The surface we are looking at is a patchwork of helices, loops and strands, with hydrophobic side chains and a glycine-containing loop set among charged residues. It belongs to a Methanobacterium protein, the SMODS-associated and fused to various effectors domain-containing protein. An 85-residue minibinder covers it, mainly with its first and third helices.

Here is the target: MITLVTNIENSHFEEALTKTKAQKVVFVYEYLDDKDKFKTLFSDLDLPGDHELEYHHQSPDDLKIASEQLKKILSITFNESSDIYFALKPGALGLHILEAAKEFDIKSIKRIYVIQGDKLDDFKACVW

And here is the starting binder: MEEEEDREQYRKFMKMMLEIVVQAFKELKEKVEKNPDLSEEEKEEFIEKMEKLLEELEKYVEENDYEEFEKTVRRIVRLRESVLQ

Predicted complex (target, then binder):
Amino acid sequence: MITLVTNIENSHFEEALTKTKAQKVVFVYEYLDDKDKFKTLFSDLDLPGDHELEYHHQSPDDLKIASEQLKKILSITFNESSDIYFALKPGALGLHILEAAKEFDIKSIKRIYVIQGDKLDDFKACVW
Amino acid sequence: MEEEEDREQYRKFMKMMLEIVVQAFKELKEKVEKNPDLSEEEKEEFIEKMEKLLEELEKYVEENDYEEFEKTVRRIVRLRESVLQ
Repeated sequence: MITLVTNIENSHFEEALTKTKAQKVVFVYEYLDDKDKFKTLFSDLDLPGDHELEYHHQSPDDLKIASEQLKKILSITFNESSDIYFALKPGALGLHILEAAKEFDIKSIKRIYVIQGDKLDDFKACVW
Repeated sequence: MEEEEDREQYRKFMKMMLEIVVQAFKELKEKVEKNPDLSEEEKEEFIEKMEKLLEELEKYVEENDYEEFEKTVRRIVRLRESVLQ
């Protein structure tokens, strides 16, 4: 199964989903507004086929709890997925997602996408 | 992949991570500046520590020193966790 782990709630998400062909999307957010934007965005895409969606809140106020929750989410994601992609906005949440991912098998991570300026750039996991 | 391409990919990855960390610091700086529980001295001390770590990251990108870059990113993450909660 191909899984996309993302915190992107704007049009770059569509680009990431198209490039990865992910069947499952794990959306990670700190604020309800970001979750609401993503739900509206995904509904508007009207994609063919079924996609599995998961929503995971990460506390902006208690980073230890947030880190523990991220590791639990990623543990499940790495166990169930053959191919994992990340699509991230720059910032604290994206940083913590990537740092949590370092505890898992790097061979499962195919590409990391990051918004840079007005573009979605792609990278290999260099540690891996 | 050739050795030159491997070095290029490490450099690209470090530059991408640096951009993520810079944005994370901007977010943190705003939170620290608005925190009523911190003195002005505490705010200045924390911001200075983070700026020094960012300078170290920039140096390791220029030197193409991925190992030290990763260690410094980890220090930044731990420092943020200690200050914010």

Every structure and binding effect I describe is computed, not measured. Substitutions are always in the binder, and each variant is built on the running best and compared with it.

## Variant 1

We begin with Met1Ile+Gln23Asn+Ala24Glu+Val77Thr. Binder Met1 has no steady contact, Gln23 and Ala24 cover the target's Pro90–Gly91–Ala92 stretch, and binder Val77 rests on target Leu95 and Glu99. For this variant, predicted affinity declines sharply. No reliable pose emerges, so we cannot assign blame, and we keep the starting design.

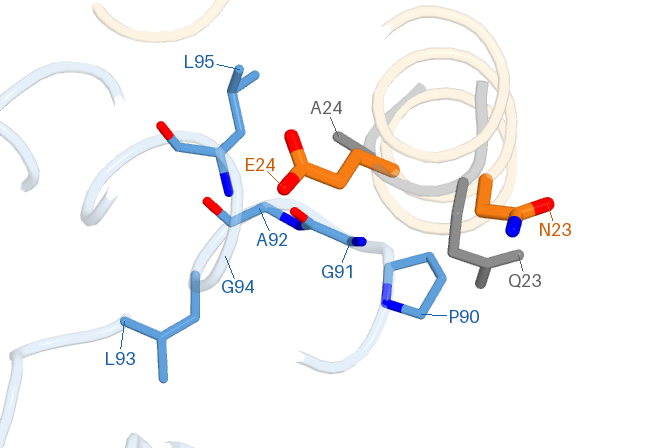
Ala24Glu and Gln23Asn are overlaid on the earlier pose near target Pro90, Gly91 and Ala92, with old side chains gray, new ones orange and target residues blue. These views use one predicted model apiece and draw its polar contacts as dashes; the description keeps to bonds found in a majority of the models.

## Variant 2

Next comes Phe13Tyr+Glu70Met. Binder Phe13, in helix 1, touches target Ala125, Cys126 and Trp128. Binder Glu70, in helix 3, pairs with target Lys102 but sits near the like-charged Glu99. The pair gives a large predicted affinity loss and is dropped. The binder's placement becomes uncertain, leaving the cause open.

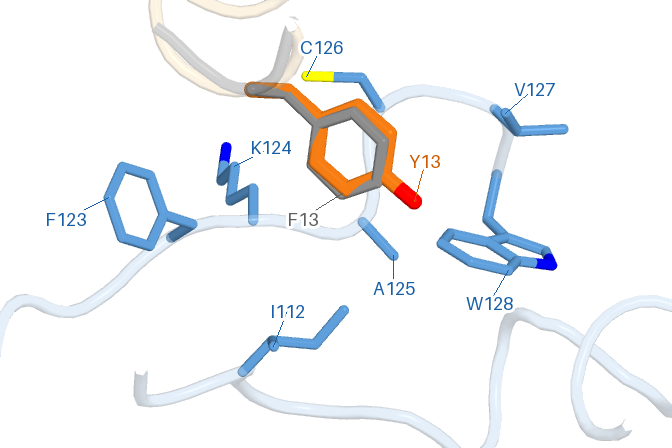
Phe13Tyr is overlaid on the earlier pose beside target Ala125, Cys126 and Trp128.

## Variant 3

Gln23Arg+Glu27Ala changes a glutamine lying on target Pro90 and Gly91, and a glutamate hydrogen-bonded to the backbone of target Ala92. The prediction flags a possible large affinity loss, so neither stays. There is no dependable pose, but alanine cannot keep that side-chain bond, and arginine may fit the loop poorly.

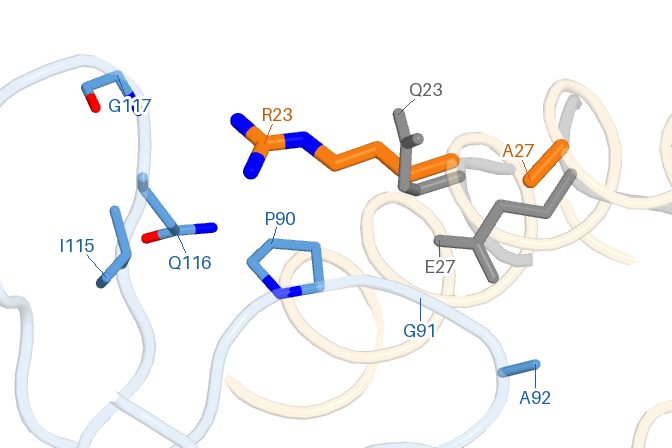
Gln23Arg and Glu27Ala are overlaid on the earlier pose near target Pro90, Gly91 and Ala92.

## Variant 4

Met1Gly+Ala24Glu alters the binder's free first residue and the alanine facing target Gly91 and Ala92. For binding, this is predicted to be strongly detrimental, and we discard it. No clear complex forms in the model. I suspect the glutamate, since a spot so near the target's backbone probably has little room for a charged side chain.

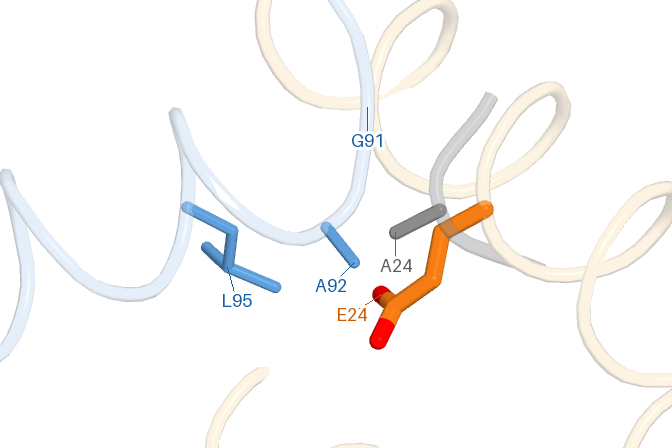
Ala24Glu appears with target Gly91, Ala92 and Leu95.

## Variant 5

Met1Ser+Val21Ala changes the first residue again and trims a helix 1 valine touching target Leu95. My guess, from the computation, is that binding stays about the same, so the starting design remains. Binder Ala21 loses that contact, while binder Lys31 and Tyr66 gain hydrogen bonds to the backbones of target Pro60 and Trp128, respectively, perhaps compensating.

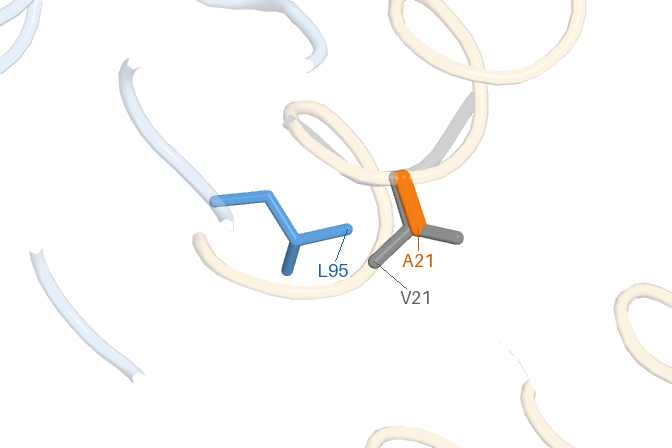
Val21Ala appears beside target Leu95.

## Variant 6

Phe13Ile+Ala24Leu+Glu27Lys+Glu70Asp replaces residues that meet the target's C-terminal tail, its Gly91 and Ala92, and its Lys102. Introduced into the running best, the set produces a large loss in predicted binding and is not kept. Without a trustworthy pose, crowding at binder position 24 and charge reversal at 27 are only candidate explanations.

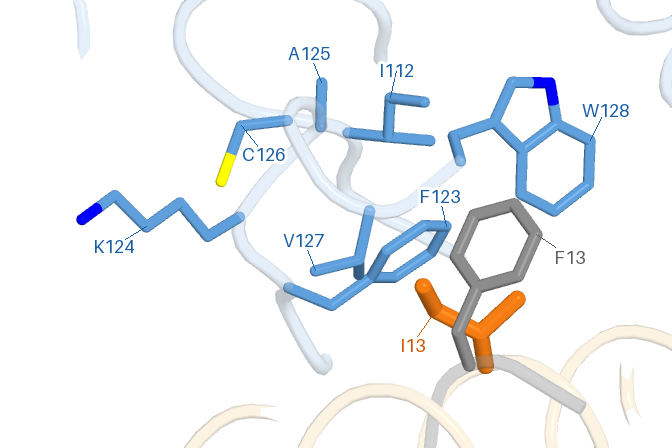
Phe13Ile appears with target Phe123, Cys126 and Trp128.

## Variant 7

In Met16Gly+Gln85Tyr, the original helix 1 methionine lies against target Val114 and Phe123, and the terminal glutamine grazes target Asp61. For this variant, predicted affinity declines, and we leave it behind. Binder Tyr85 reaches target Leu63, but binder Gly16 hardly meets the target. Glycine probably costs both hydrophobic packing and helix stability.

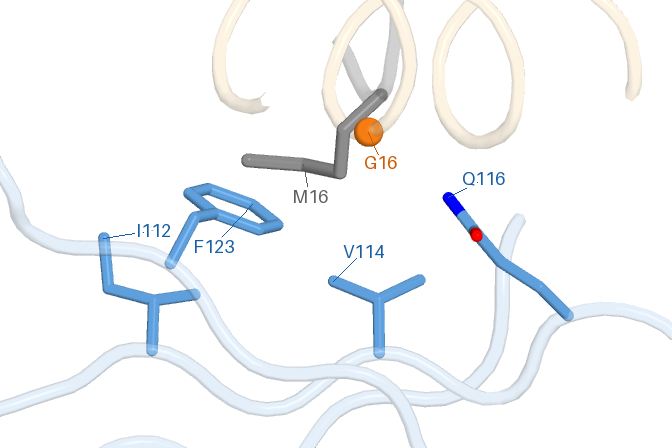
Met16Gly appears with target Val114, Gln116 and Phe123.

## Variant 8

Gln9Trp+Lys31Trp changes two lightly engaged helix 1 residues: the glutamine brushes target Lys124 and Cys126, the lysine target Tyr31 and Pro60. The result is a predicted affinity loss, so the running best stands. Binder Trp9 leans on target Lys124, while binder Trp31 finds no steady partner, which may leave a large ring exposed.

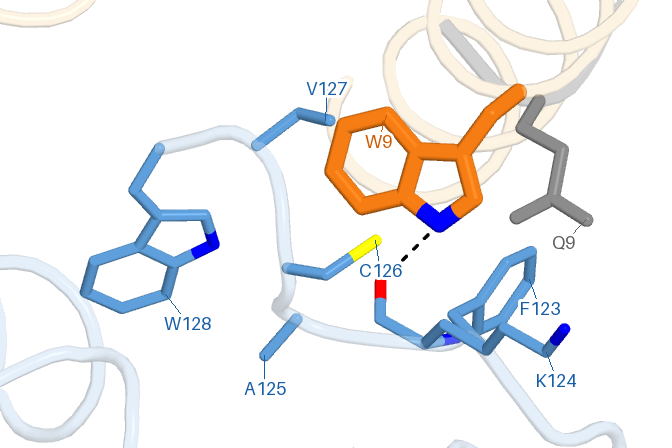
Gln9Trp appears near target Lys124 and Cys126.

## Variant 9

Met1Tyr+Val77Tyr puts tyrosine at the binder's free end and in place of the valine on target Leu95 and Glu99. The model flags a possible affinity loss, and we drop the pair. Binder Tyr77 hydrogen-bonds to target His96 but leaves Leu95, and binder Tyr10 and Tyr66 lose packing against the target's tail. The bulkier ring may shift the whole binder.

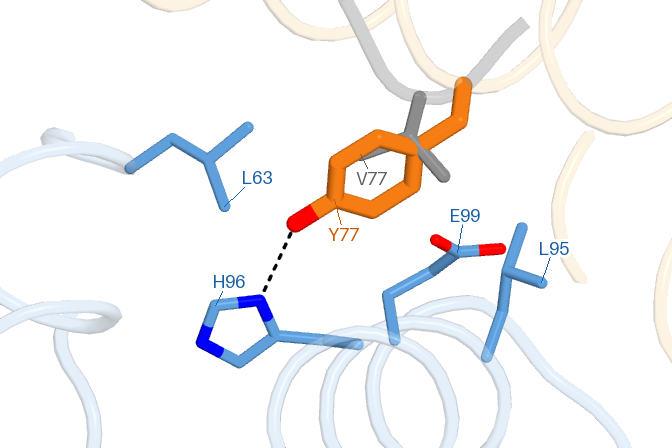
Val77Tyr appears with target Leu95, His96 and Glu99.

## Variant 10

Now consider Phe13Tyr+Met16Leu+Lys31Ile+Arg80Gln. The phenylalanine sits on the target's tail and the methionine on target Val114 and Phe123. The lysine skims target Tyr31 and Pro60, and the helix 3 arginine skims target Leu63, Ala92 and His96. For binding, the set is predicted to be strongly beneficial, and it becomes the running best.

Binder Tyr13 now meets target Phe123, Val127 and Trp128, and binder Leu16 spans target Gln116 and Asp121 through Phe123. Binder Gln80 hydrogen-bonds to target His96, while binder Ile31 has no steady contact. New salt bridges join binder Glu5 to target Lys124 and binder Lys12 to target Asp121. Helix 1 seems to have resettled, but no single substitution earns the credit: remember that Phe13Tyr was also in variant 2.

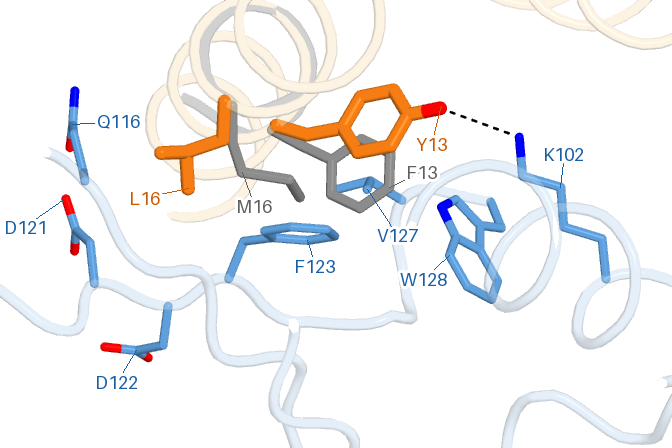
Phe13Tyr and Met16Leu appear with target Gln116, Phe123, Val127 and Trp128.

## Variant 11

Tyr10Glu+Ala24Glu replaces a tyrosine now touching target Val127 and the alanine over target Gly91 and Ala92. Going by the model, I expect much weaker binding, so neither is kept. The pose is unresolved. Both substitutions put charge where a neutral side chain was packed, which is probably costly.

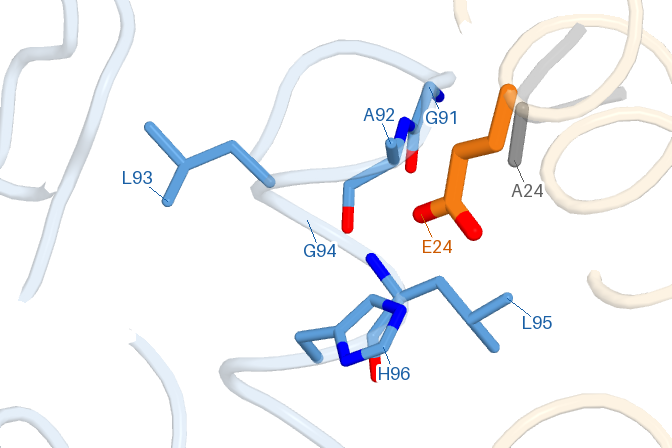
Ala24Glu is overlaid on the earlier pose near target Gly91, Ala92 and Leu95.

## Variant 12

Lys12Arg+Leu16Tyr changes the lysine that engages target Asp121 and Asp122, and the leucine beside target Gln116 and Phe123. Introduced into the running best, they produce a large loss in computed binding and are discarded. No convincing pose remains; tyrosine may be too large for the leucine's space.

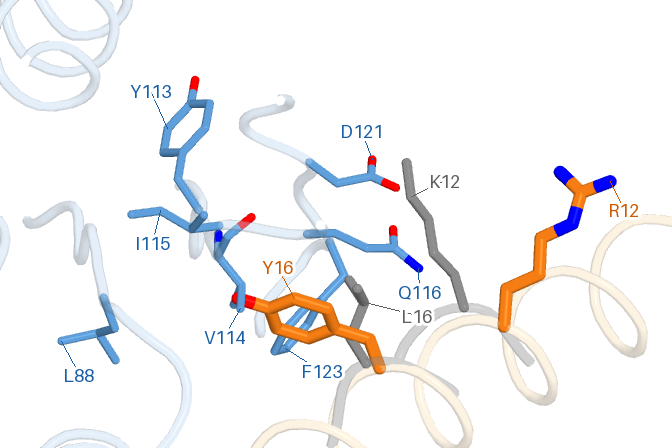
Leu16Tyr and Lys12Arg are overlaid on the earlier pose near target Gln116, Asp121 and Phe123.

## Variant 13

Take Glu19Phe+Gln23Ile+Ala24Leu+Glu81Ser. Binder Glu19 and Glu81 hydrogen-bond to target Gln116 and Ser67, respectively, and the other two cover target Pro90 through Ala92. For this variant, predicted affinity declines steeply, and nothing carries forward. The model cannot place the binder reliably, though binder position 24 has again been enlarged.

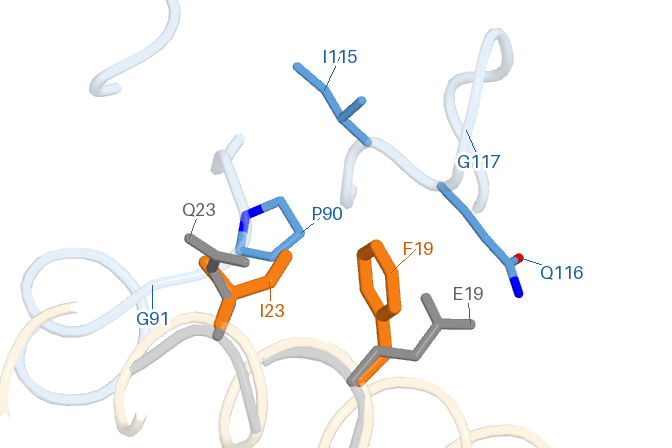
Glu19Phe and Gln23Ile are overlaid on the earlier pose near target Pro90, Gly91 and Gln116.

## Variant 14

In Glu19Asn+Ile20Trp+Val73Asp+Gln85Leu, the glutamate bonds to target Gln116, the isoleucine nestles among target Pro90, Leu95 and Val114, and the other two make only glancing contact. This gives a large predicted affinity loss and is dropped. Lacking a settled pose, I can only suggest that tryptophan overfills the patch, or that aspartate is repelled by target Glu99.

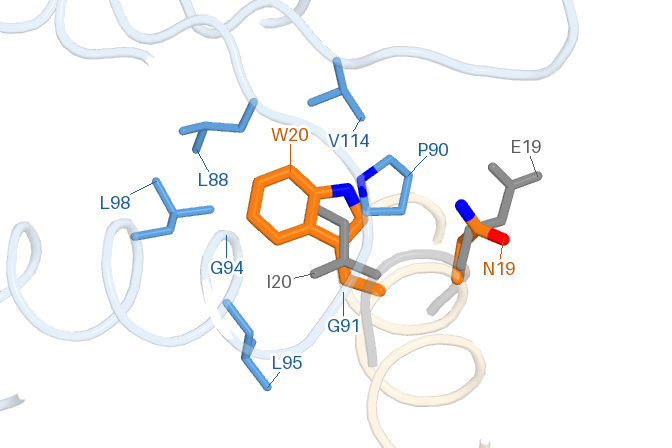
Ile20Trp and Glu19Asn appear with target Pro90, Leu95 and Val114.

## Variant 15

Gln9Glu+Glu27Asp changes two residues that hydrogen-bond to the target's backbone, at Lys124 and Ala92. The prediction flags a possible affinity gain, and this becomes the running best. Both bonds survive, binder Tyr13 adds one to target Trp128, and binder Ala24 reaches target Leu95. The shorter aspartate may draw the helix closer, and the new glutamate may suit the target's positive Lys124.

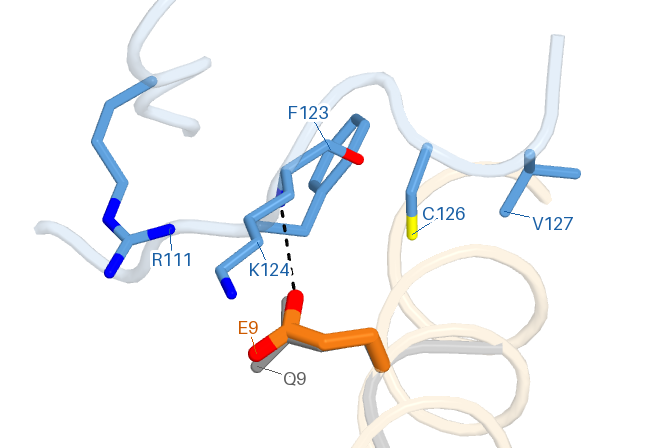
Gln9Glu appears with target Lys124 and Val127.

## Variant 16

Gln23Val+Val77Leu replaces the glutamine on target Pro90 and Gly91 and the valine on target Leu95, His96 and Glu99. For binding, the pair is predicted to be strongly detrimental, and we set it aside. No firm pose explains this, although leucine may be too long for the valine's site.

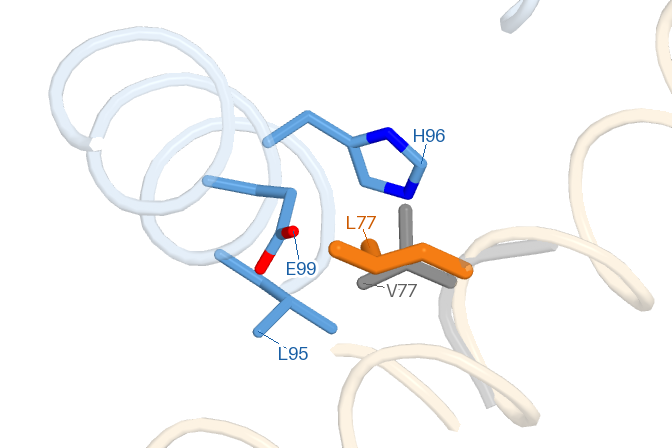
Val77Leu is overlaid on the earlier pose near target Leu95, His96 and Glu99.

## Variant 17

In Tyr10Lys+Tyr13Phe+Glu19Ile+Asn64Phe, both tyrosines touch target Val127, binder Tyr13 and Glu19 hydrogen-bond to target Trp128 and Gln116, and the loop asparagine has no steady partner. My reading of the prediction is that binding weakens greatly, so the running best stays. The new residues largely keep the old packing, but both hydrogen bonds vanish, and binder Ala24 and Leu28 lose contacts. Packing alone may not hold helix 1 in register.

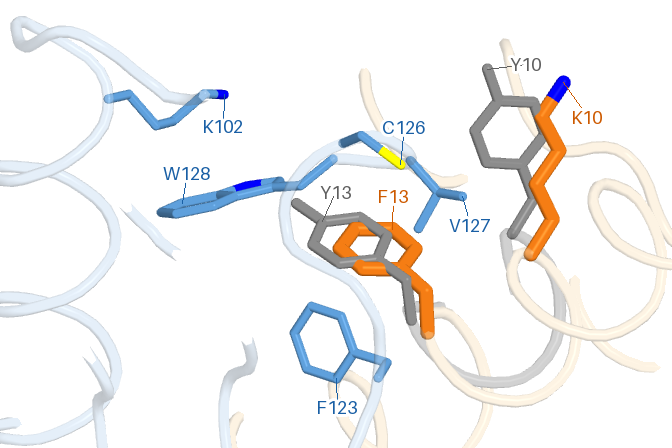
Tyr13Phe and Tyr10Lys appear with target Phe123, Val127 and Trp128.

## Variant 18

Glu70Asn+Glu81Ile removes two helix 3 charges. The first sits by target Lys102 and Glu99; the second touches target Leu63 and His96 and bonds to Ser67. Introduced into the running best, the pair produces a gain in predicted binding and is kept. Binder Asn70 only grazes target Trp128, while binder Ile81 lies against target Leu63, Lys64 and His96. Hydrophobic packing and reduced repulsion may outweigh the lost salt bridge and hydrogen bonds, including the one from binder Tyr13.

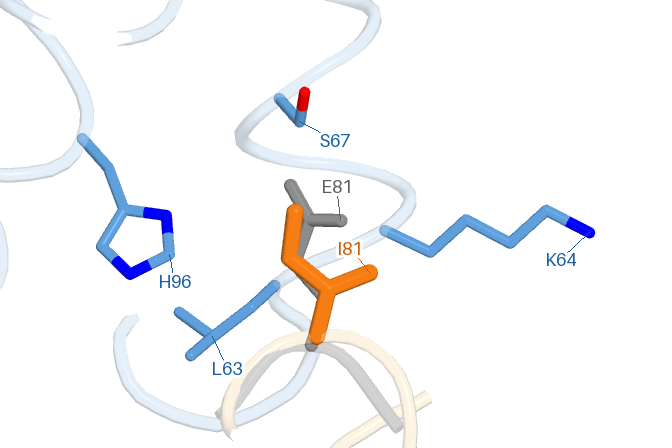
Glu81Ile appears with target Leu63, Lys64, Ser67 and His96.

## The design and its lessons

Variant 18 is the overall best, predicted to bind far better than the start. It carries Gln9Glu+Phe13Tyr+Met16Leu+Glu27Asp+Lys31Ile+Glu70Asn+Arg80Gln+Glu81Ile.

Its sequence is: MEEEEDREEYRKYMKLMLEIVVQAFKDLKEIVEKNPDLSEEEKEEFIEKMEKLLEELEKYVEENDYEEFNKTVRRIVRLQISVLQ

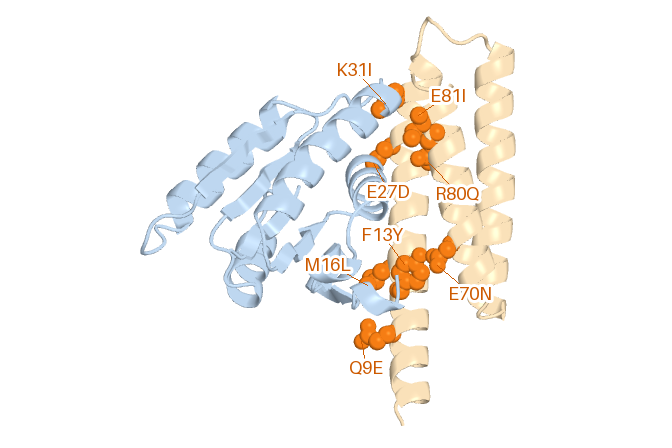
The whole complex has the target in pale blue, the binder in pale orange, and side chains that differ from the start as orange spheres.

So what does this target want? Substitutions always came in groups, so lessons about single positions are inferences. On binder helix 1, the predictions favor Ile20 in the target's Pro90, Leu95 and Val114 patch, with binder Gln23, a small Ala24 and a hydrogen-bonding Asp27 along target Pro90 through Ala92. An aromatic Tyr13 and a medium-sized Leu16 on the binder cover target Phe123, flanked by binder Lys12 facing the target's aspartates and binder Glu9 facing its Lys124. On binder helix 3, they favor compact Val77, polar Gln80 and hydrophobic Ile81 around target His96.

The predictions argue against enlarging binder positions 20, 24 or 77, placing glycine or tyrosine at 16, or replacing Glu19 or Gln23. Every variant that did so was predicted to bind less well.